Interviewer: What kind of surface does the binder cover?

Designer: A largely hydrophobic stretch of helices and neighboring strands, with charged residues at its edges, on a poly [ADP-ribose] polymerase 14-like protein from Paramuricea clavata. The structures and binding effects here are all computed, and however believable, none is measured.

Interviewer: The target sequence is: MDHGQWLNIGGNHWVTVTNTGCEENRIKAYNTLYRSMSNTDKIKLAALLNTSLESMVIEWPSLQIQEGDSDCGLFAMAIALALCNGQDPCQQAYDQSAMRVHLATCFHCEEIAVFPLSKVKCKRSKSVEVTEELFCHCRMPYKEGDFMIECSNCLQWFHRSCDKVPRTVGEQTNFHCMNCK

The starting design, a 67-residue minibinder, is: NDDDFDIVFNEEDLGNDERMRLFIKKMIKSIYTKEEWKKIKQEMTDEQWKRFLQALAKALQDEFEPF

Backbone model:
């Protein structure tokens, strides 16, 4: 509950995520570039939460928008450090042009110092959140094309393989999942 | 590729400090070009580099976990 993490999205973009101070099923994602998420990334977030609740909420807070696509690692590190110092990354405006040299200086000083702040106004994204339903024993979001069947008792939805549903069972059958047997 | 999931699998046999240091190395290498990194490494000792990694990992360890 009180931990931050780094997530590599699509193999080329670093994002700081945290559930610190959040409800059990909420994750804040500090993405300075975009607001999209692949099924692979949703699976990673669902695994981090490991919640029994019916959904997870992904929040992208209002945040500085980076220039270009090369500096996501710098922002992810700066945001992680802000969180570790009890500061709100959404209240920060980093001097992006100075961040790369700043980190290099930190190597020589053998210390990690707060990243430089800009005196110039930065562009900020709007706060967005989405709710992703989680299903089945695997606690995963729906994947288009999956066969899902609803348990008549608990009203939860299950993958055929995850609940070992016989191939003779279809939508019109009163199905009871393994938890409700 | 730089998949967080692969890092976690490769690091389970290591202590938390070493896993954090390896993860930080991966992130830093994604930040700097090979040429930039070569120049940076020319201007520091291996000991300075190791101590920086330890300082960063310590700063994050109580509040952050590698994934």
């Amino acid at each position: 509950m009180d931990h931050g993490q780094w997530l590599n999205i699509g193999g080329n973009h670093w994002v700081t995520v945290t559930n610190t101070g959040c409800e059990e099923n909420r994750i804040k994602a500090y993405n300075t570039l975009y607001r999209s998420m692949s099924n692979t990334d949703k699976i990673k977030l669902a695994a981090l939460l490991n919640t029994s609740l019916e959904s997870m909420v992904i929040e992208w807070p209002s945040l500085q928008i980076q220039e270009g696509d090369s500096d996501c690692g710098l922002f992810a590190m700066a945001i992680a450090l802000a969180l570790c110092n009890g500061q709100d990354p959404c209240q920060q405006a980093y001097d992006q042009s100075a961040m790369r040299v700043h980190l290099a200086t930190c190597f020589h000083c053998e210390e990690i110092a707060v990243f430089p702040l800009s005196k110039v106004k930065c562009k900020r994204s709007k706060s967005v959140e989405v709710t992703e339903e989680l299903f089945c024993h695997c606690r995963m979001p729906y994947k288009e094309g999956d066969f899902m069947i609803e348990c008549s008792n608990c009203l939860q939805w299950f993958h055929r393989s995850c609940d070992k549903v016989p191939r003779t069972v279809g939508e019109q059958t009163n199905f009871h999942c393994m938890n409700c047997k | 590729n730089d998949d967080d999931f692969d890092i976690v699998f490769n690091e389970e046999d290591l202590g938390n400090d070493e896993r954090m240091r390896l993860f930080i190395k991966k992130m830093i290498k994604s930040i700097y070009t090979k040429e930039e990194w070569k120049k940076i490494k020319q201007e520091m000792t291996d000991e300075q580099w190791k101590r920086f990694l330890q300082a960063l990992a310590k700063a994050l360890q109580d509040e952050f976990e590698p994934f």

How do they meet?

Designer: The binder's second helix lies against target W6, W14 and M77. Its third and fourth helices gather around target F107, and its tail runs along target G4. Each variant is compared with the parent, the best design up to that point.

Interviewer: What does L56→F, in the binder's fourth helix, do?

Designer: It is predicted to stabilize the complex. Leucine only grazes target M77 and I112, whereas phenylalanine rests against both and reaches W6 and L81. Binder I28 and I31 also gain contact with M77. The larger ring probably fills a hydrophobic hollow that leucine leaves partly empty. This variant becomes the parent.

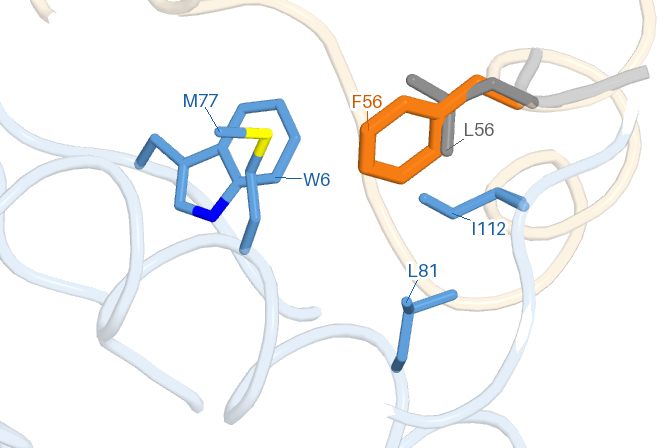
L56→F beside target W6, M77, L81 and I112, with the old side chain gray, the new one orange and target residues blue. These views use one predicted model apiece and draw its polar contacts as dashes; some don't hold up in repeat predictions, and the text doesn't count them.

Interviewer: What about I40→M and E43→H in the third helix, with A55→I in the fourth?

Designer: Predicted affinity decreases sharply. Methionine keeps target F107 and adds A104 and a backbone hydrogen bond to H108, while histidine loses the glutamate's backbone bond to H108. Isoleucine leans on target E110, and binder F56 loses target W6. Extra bulk may disturb the fit, but no single change can be blamed.

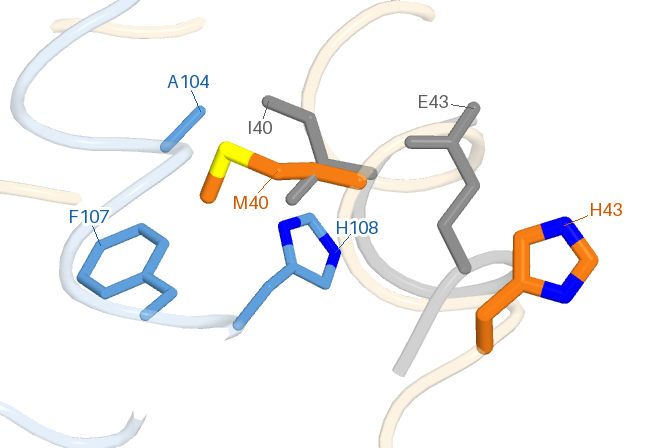
I40→M and E43→H with target A104, F107 and H108.

Interviewer: And A57→V, in the fourth helix?

Designer: Predicted binding is essentially unchanged. Neither side chain makes lasting contact with the target, so the added hydrophobic bulk presumably has nothing there to cover. The parent stays.

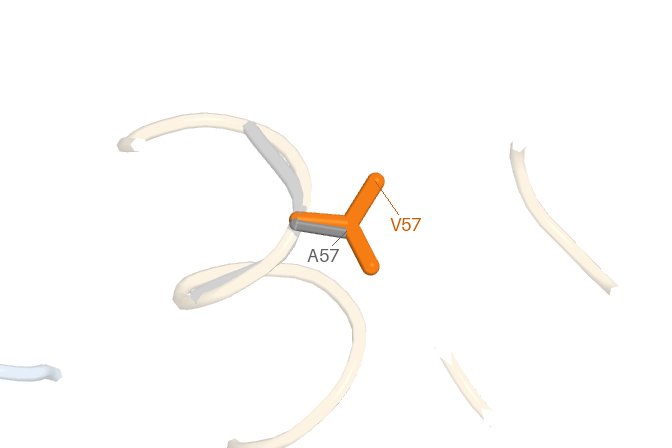
A57→V, with no target residue near enough to draw.

Interviewer: How does R51→K, in the same helix, fare?

Designer: Predicted affinity holds about level. Lysine still lies against target E110 but lacks arginine's salt bridge. That pairing seems to contribute little, as is common where water competes for charges.

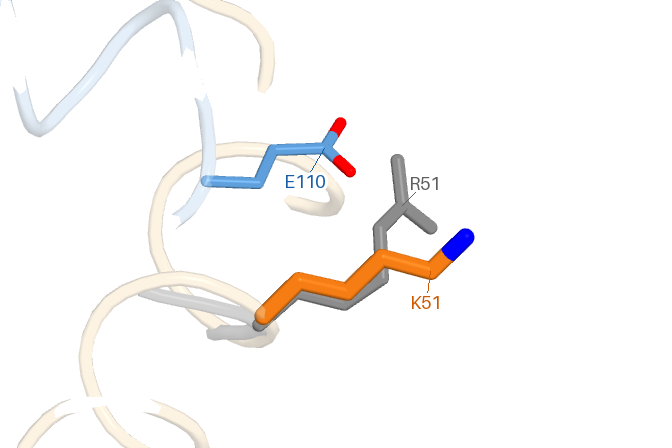
R51→K beside target E110.

Interviewer: What happens with E43→D?

Designer: It makes no appreciable difference to predicted binding. The shorter aspartate only brushes target H108, and the backbone hydrogen bond disappears, which suggests that this bond is dispensable.

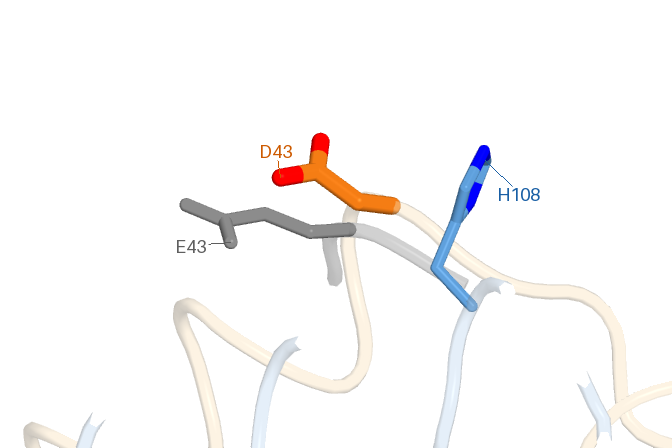
E43→D beside target H108.

Interviewer: And M44→Q, in the loop after the third helix?

Designer: This variant is predicted to bind more weakly. Methionine sits against target F107. Glutamine does too, while also touching H108 and hydrogen bonding to the F107 backbone. A polar amide is costly to strip of water, and the new bond probably fails to repay that beside an aromatic ring.

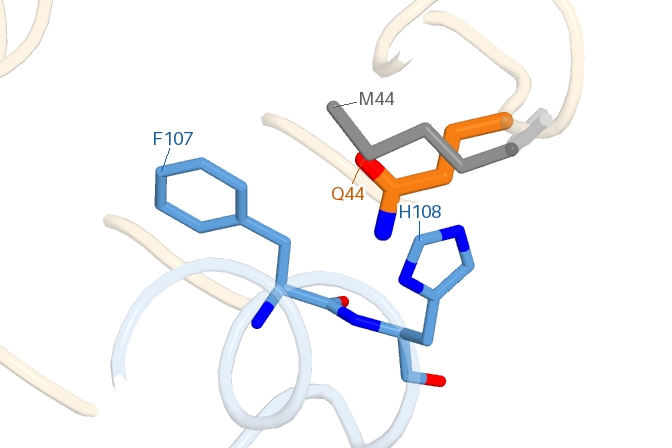
M44→Q with target F107 and H108.

Interviewer: Take F52→M and L60→M in the fourth helix, with E65→L in the tail.

Designer: Together they are predicted to impair binding severely. Binder F52 touches target C106, F107, E111 and I112, but methionine retains only F107. At position 60, methionine adds target L81 to W6 and A80, and leucine at 65 preserves the backbone bond to target G4. Losing the ring is a plausible cause, though this variant doesn't isolate it.

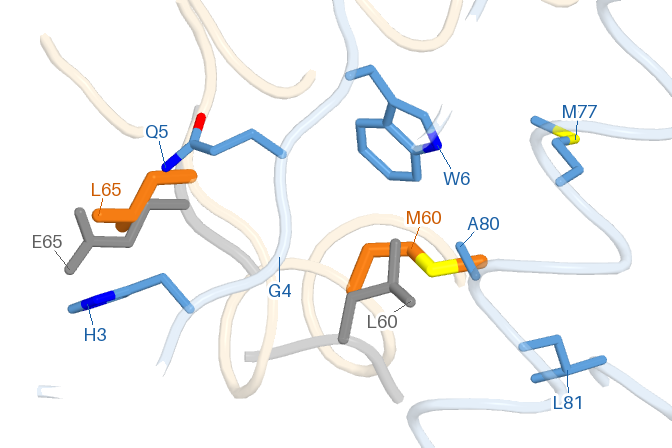
L60→M and E65→L with target H3, G4, Q5, W6, M77, A80 and L81.

Interviewer: What of Q48→E, F56→K and L60→H, all in the fourth helix?

Designer: They are predicted to destabilize the complex greatly. No reliable binding arrangement emerges, so the new contacts are unknown. In the parent, Q48 bonds to the backbone of target H108 and lies against E110, while F56 and L60 cover hydrophobic surface. An acid beside E110 and charged or polar groups on that surface could each hurt.

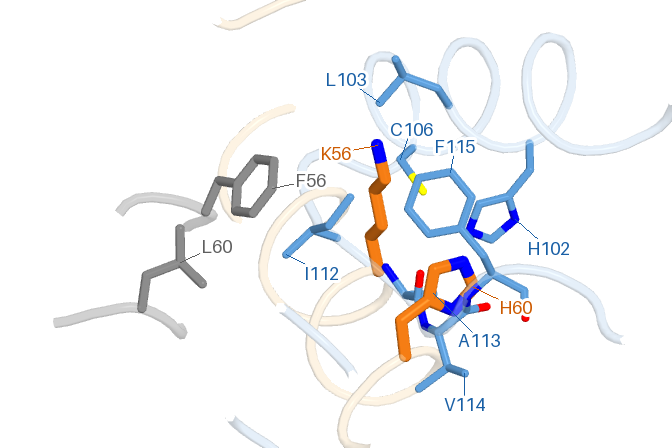
F56→K and L60→H laid onto the parent's pose, with target H102, L103, C106, I112, A113, V114 and F115.

Interviewer: Suppose R51→K comes with D62→P and F67→Q, both in the tail.

Designer: Predicted affinity stays much the same. The salt bridge to target E110 goes again, and position 62 has no settled contact either way. Glutamine gives up phenylalanine's contacts with target Q5, L7, K44 and L48, and binder F56 slips off target W6. The terminal ring appears to be optional.

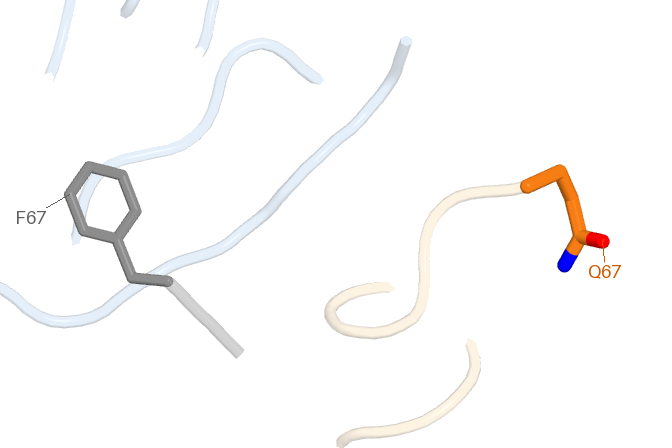
F67→Q, with the old binder laid onto the new pose and no target residue near enough to draw.

Interviewer: What does F52→L do alone?

Designer: It is predicted to cause a large drop in affinity, and the binder has no dependable placement. Leucine is hydrophobic too, but it probably cannot reproduce the broad, flat face that phenylalanine sets against target C106, F107, E111 and I112. Here the loss does trace to one position.

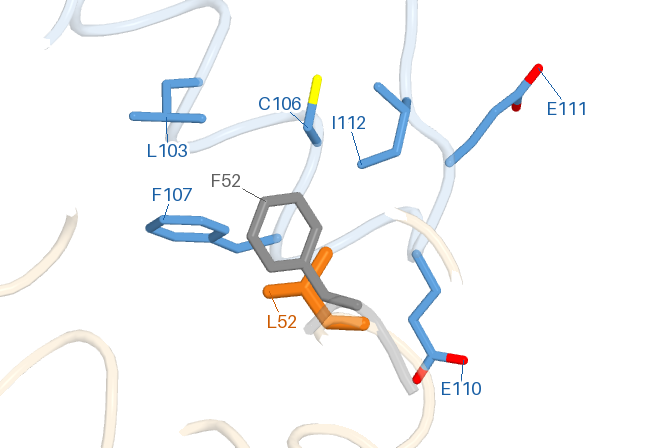
F52→L with target L103, C106, F107, E110, E111 and I112.

Interviewer: How about K26→Y in the second helix, with F52→Q and the tail change F64→Y?

Designer: The variant is predicted to bind far more weakly. Tyrosine at 26 reaches target W14, where the parent's lysine has no steady hold, and tyrosine at 64 keeps the same neighbors. Glutamine at 52 bonds to the backbone of target C106 and touches F107 and E110, but loses E111 and I112. The result fits a need for the ring at 52, although the tyrosines' effects can't be separated out.

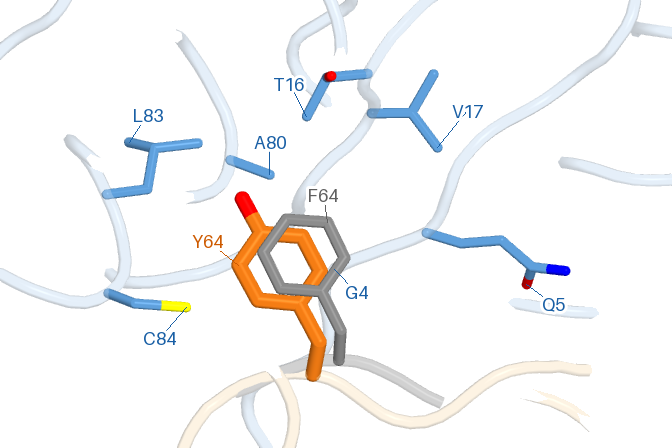
F64→Y with target G4, Q5, T16, V17, A80, L83 and C84.

Interviewer: And E36→F in the third helix, with F52→M and E65→V?

Designer: Predicted affinity falls steeply, and how the binder would sit is uncertain. Phenylalanine cannot form the salt bridge that E36 makes with target R100, and valine might distort the backbone pairing with target G4. Removing F52 may be enough to explain the decline.

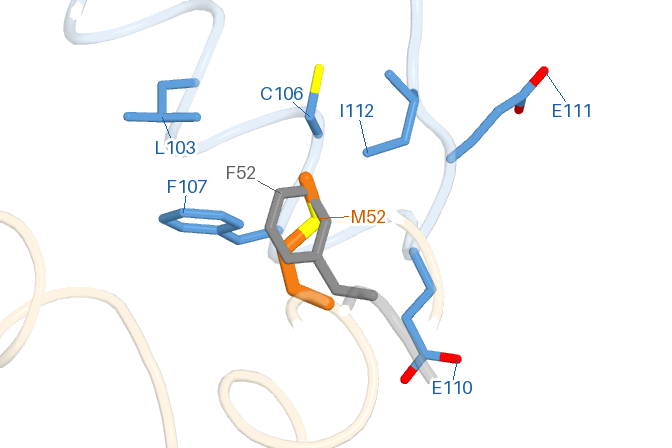
F52→M with target L103, C106, F107, E110, E111 and I112.

Interviewer: What comes of A59→Q, in the fourth helix?

Designer: It is predicted to leave binding about as it was. Alanine skims target L81, C84 and I112, while glutamine hydrogen bonds to the I112 backbone. The bond may simply replace one with water. The parent is kept.

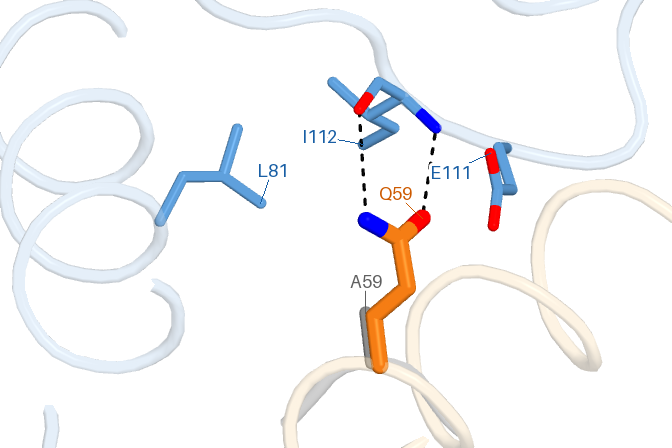
A59→Q with target L81, E111 and I112.

Interviewer: And F56→Y?

Designer: The complex is predicted to be about equally stable. Tyrosine keeps target W6, M77 and I112, loses L81 and hydrogen bonds to the M77 backbone. The ring seems to be what matters, with the hydroxyl tolerated perhaps because it finds a partner. Phenylalanine stays.

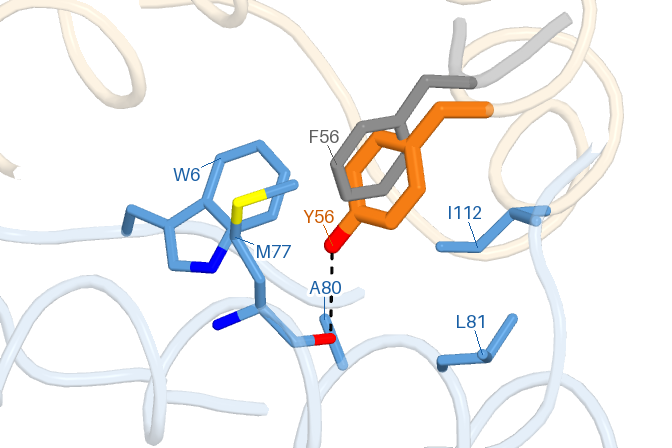
F56→Y with target W6, M77, A80, L81 and I112.

Interviewer: What about E43→V?

Designer: Predicted affinity scarcely moves. Valine rests against target H108 in place of the backbone hydrogen bond. Since aspartate is also tolerated, this position seems to need neither that bond nor a charge.

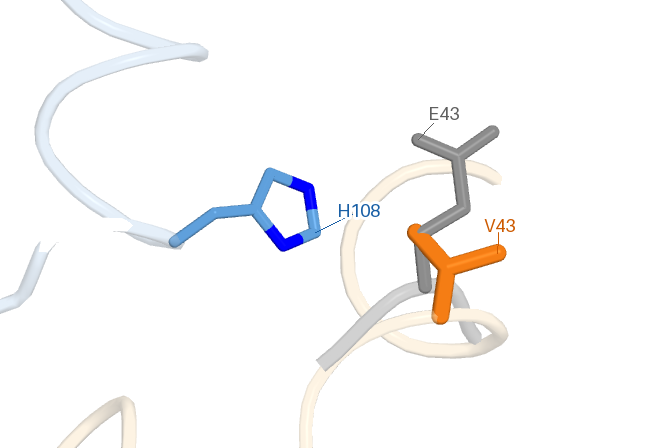
E43→V beside target H108.

Interviewer: Consider E36→K, A55→G and E65→M together.

Designer: They are predicted to weaken binding drastically, leaving no trustworthy pose. Lysine puts a positive charge where glutamate pairs with target R100, and glycine could loosen the helix carrying binder F52 and F56. Methionine replaces a residue that bonds to target G4 through its backbone. Repulsion and a floppier helix are both reasonable guesses, but neither is tested alone.

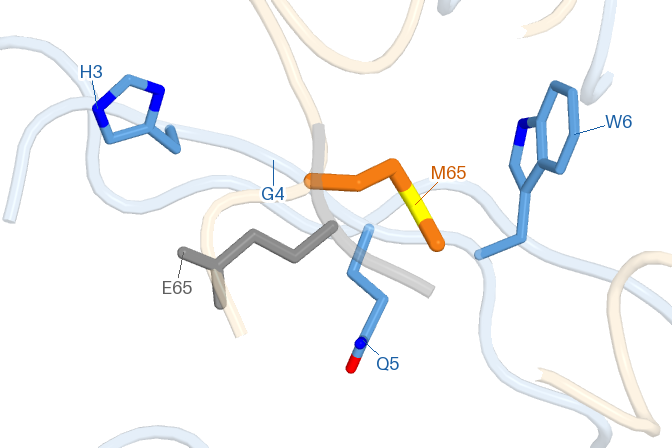
E65→M with target H3, G4, Q5 and W6.

Interviewer: And F23→T and S30→H in the second helix, with E63→L in the tail?

Designer: This combination is predicted to improve binding. Threonine touches target W6, whereas F23 has no steady contact in the parent. Histidine keeps serine's hydrogen bond to target W14 and also lies against its ring. Leucine retains the backbone bond to target G4 and the contact with C84, where a nonpolar side chain may suit better. Any of these could contribute, and all are carried forward.

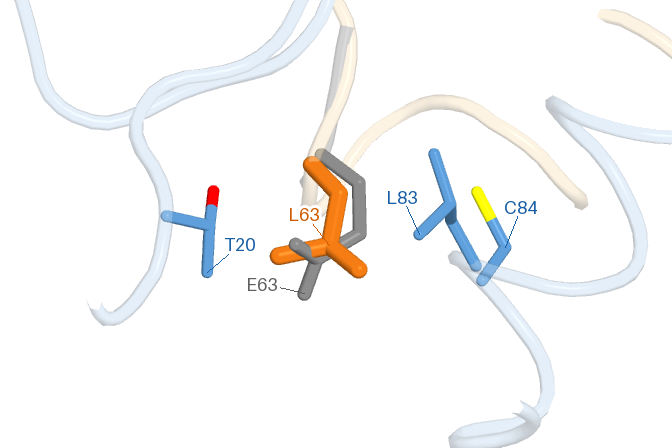
E63→L with target T20, L83 and C84.

Interviewer: Which design is best overall?

Designer: That one, which combines L56→F with F23→T, S30→H and E63→L. It has a confidently modelled interface and is predicted to bind more tightly than the start.

Its sequence is: NDDDFDIVFNEEDLGNDERMRLTIKKMIKHIYTKEEWKKIKQEMTDEQWKRFLQAFAKALQDLFEPF

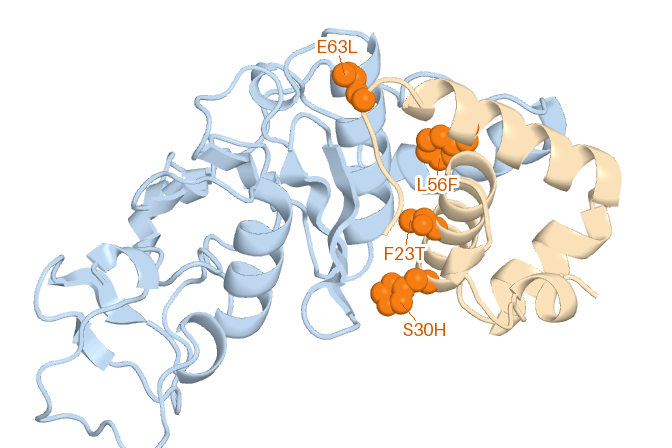
The final complex, with the target pale blue, the binder pale orange and side chains that differ from the start as orange spheres.

Interviewer: So what does this target want from a binder?

Designer: The predictions favor aromatic rings on its hydrophobic surface: phenylalanine at binder 52, against target F107 and I112, and phenylalanine or tyrosine at 56, against target W6 and M77. Beside F107, they prefer methionine to glutamine at binder 44. They also favor T23, H30 and L63 as a set.

Binder M27, I31, Y32, W37, L60 and F64 supply further packing, E36 pairs with target R100, and the tail's backbone bonds to target G4, though none of these is tested alone. Binder positions 43, 51, 57 and 59 tolerate the single changes tried, without gain.

The predictions argue most clearly against removing the ring at 52 and, less certainly, against a charge at 56, a positive charge at 36 or glycine at 55. An added hydrogen bond is no assurance of higher predicted affinity, and covering the hydrophobic surface well seems to count for more.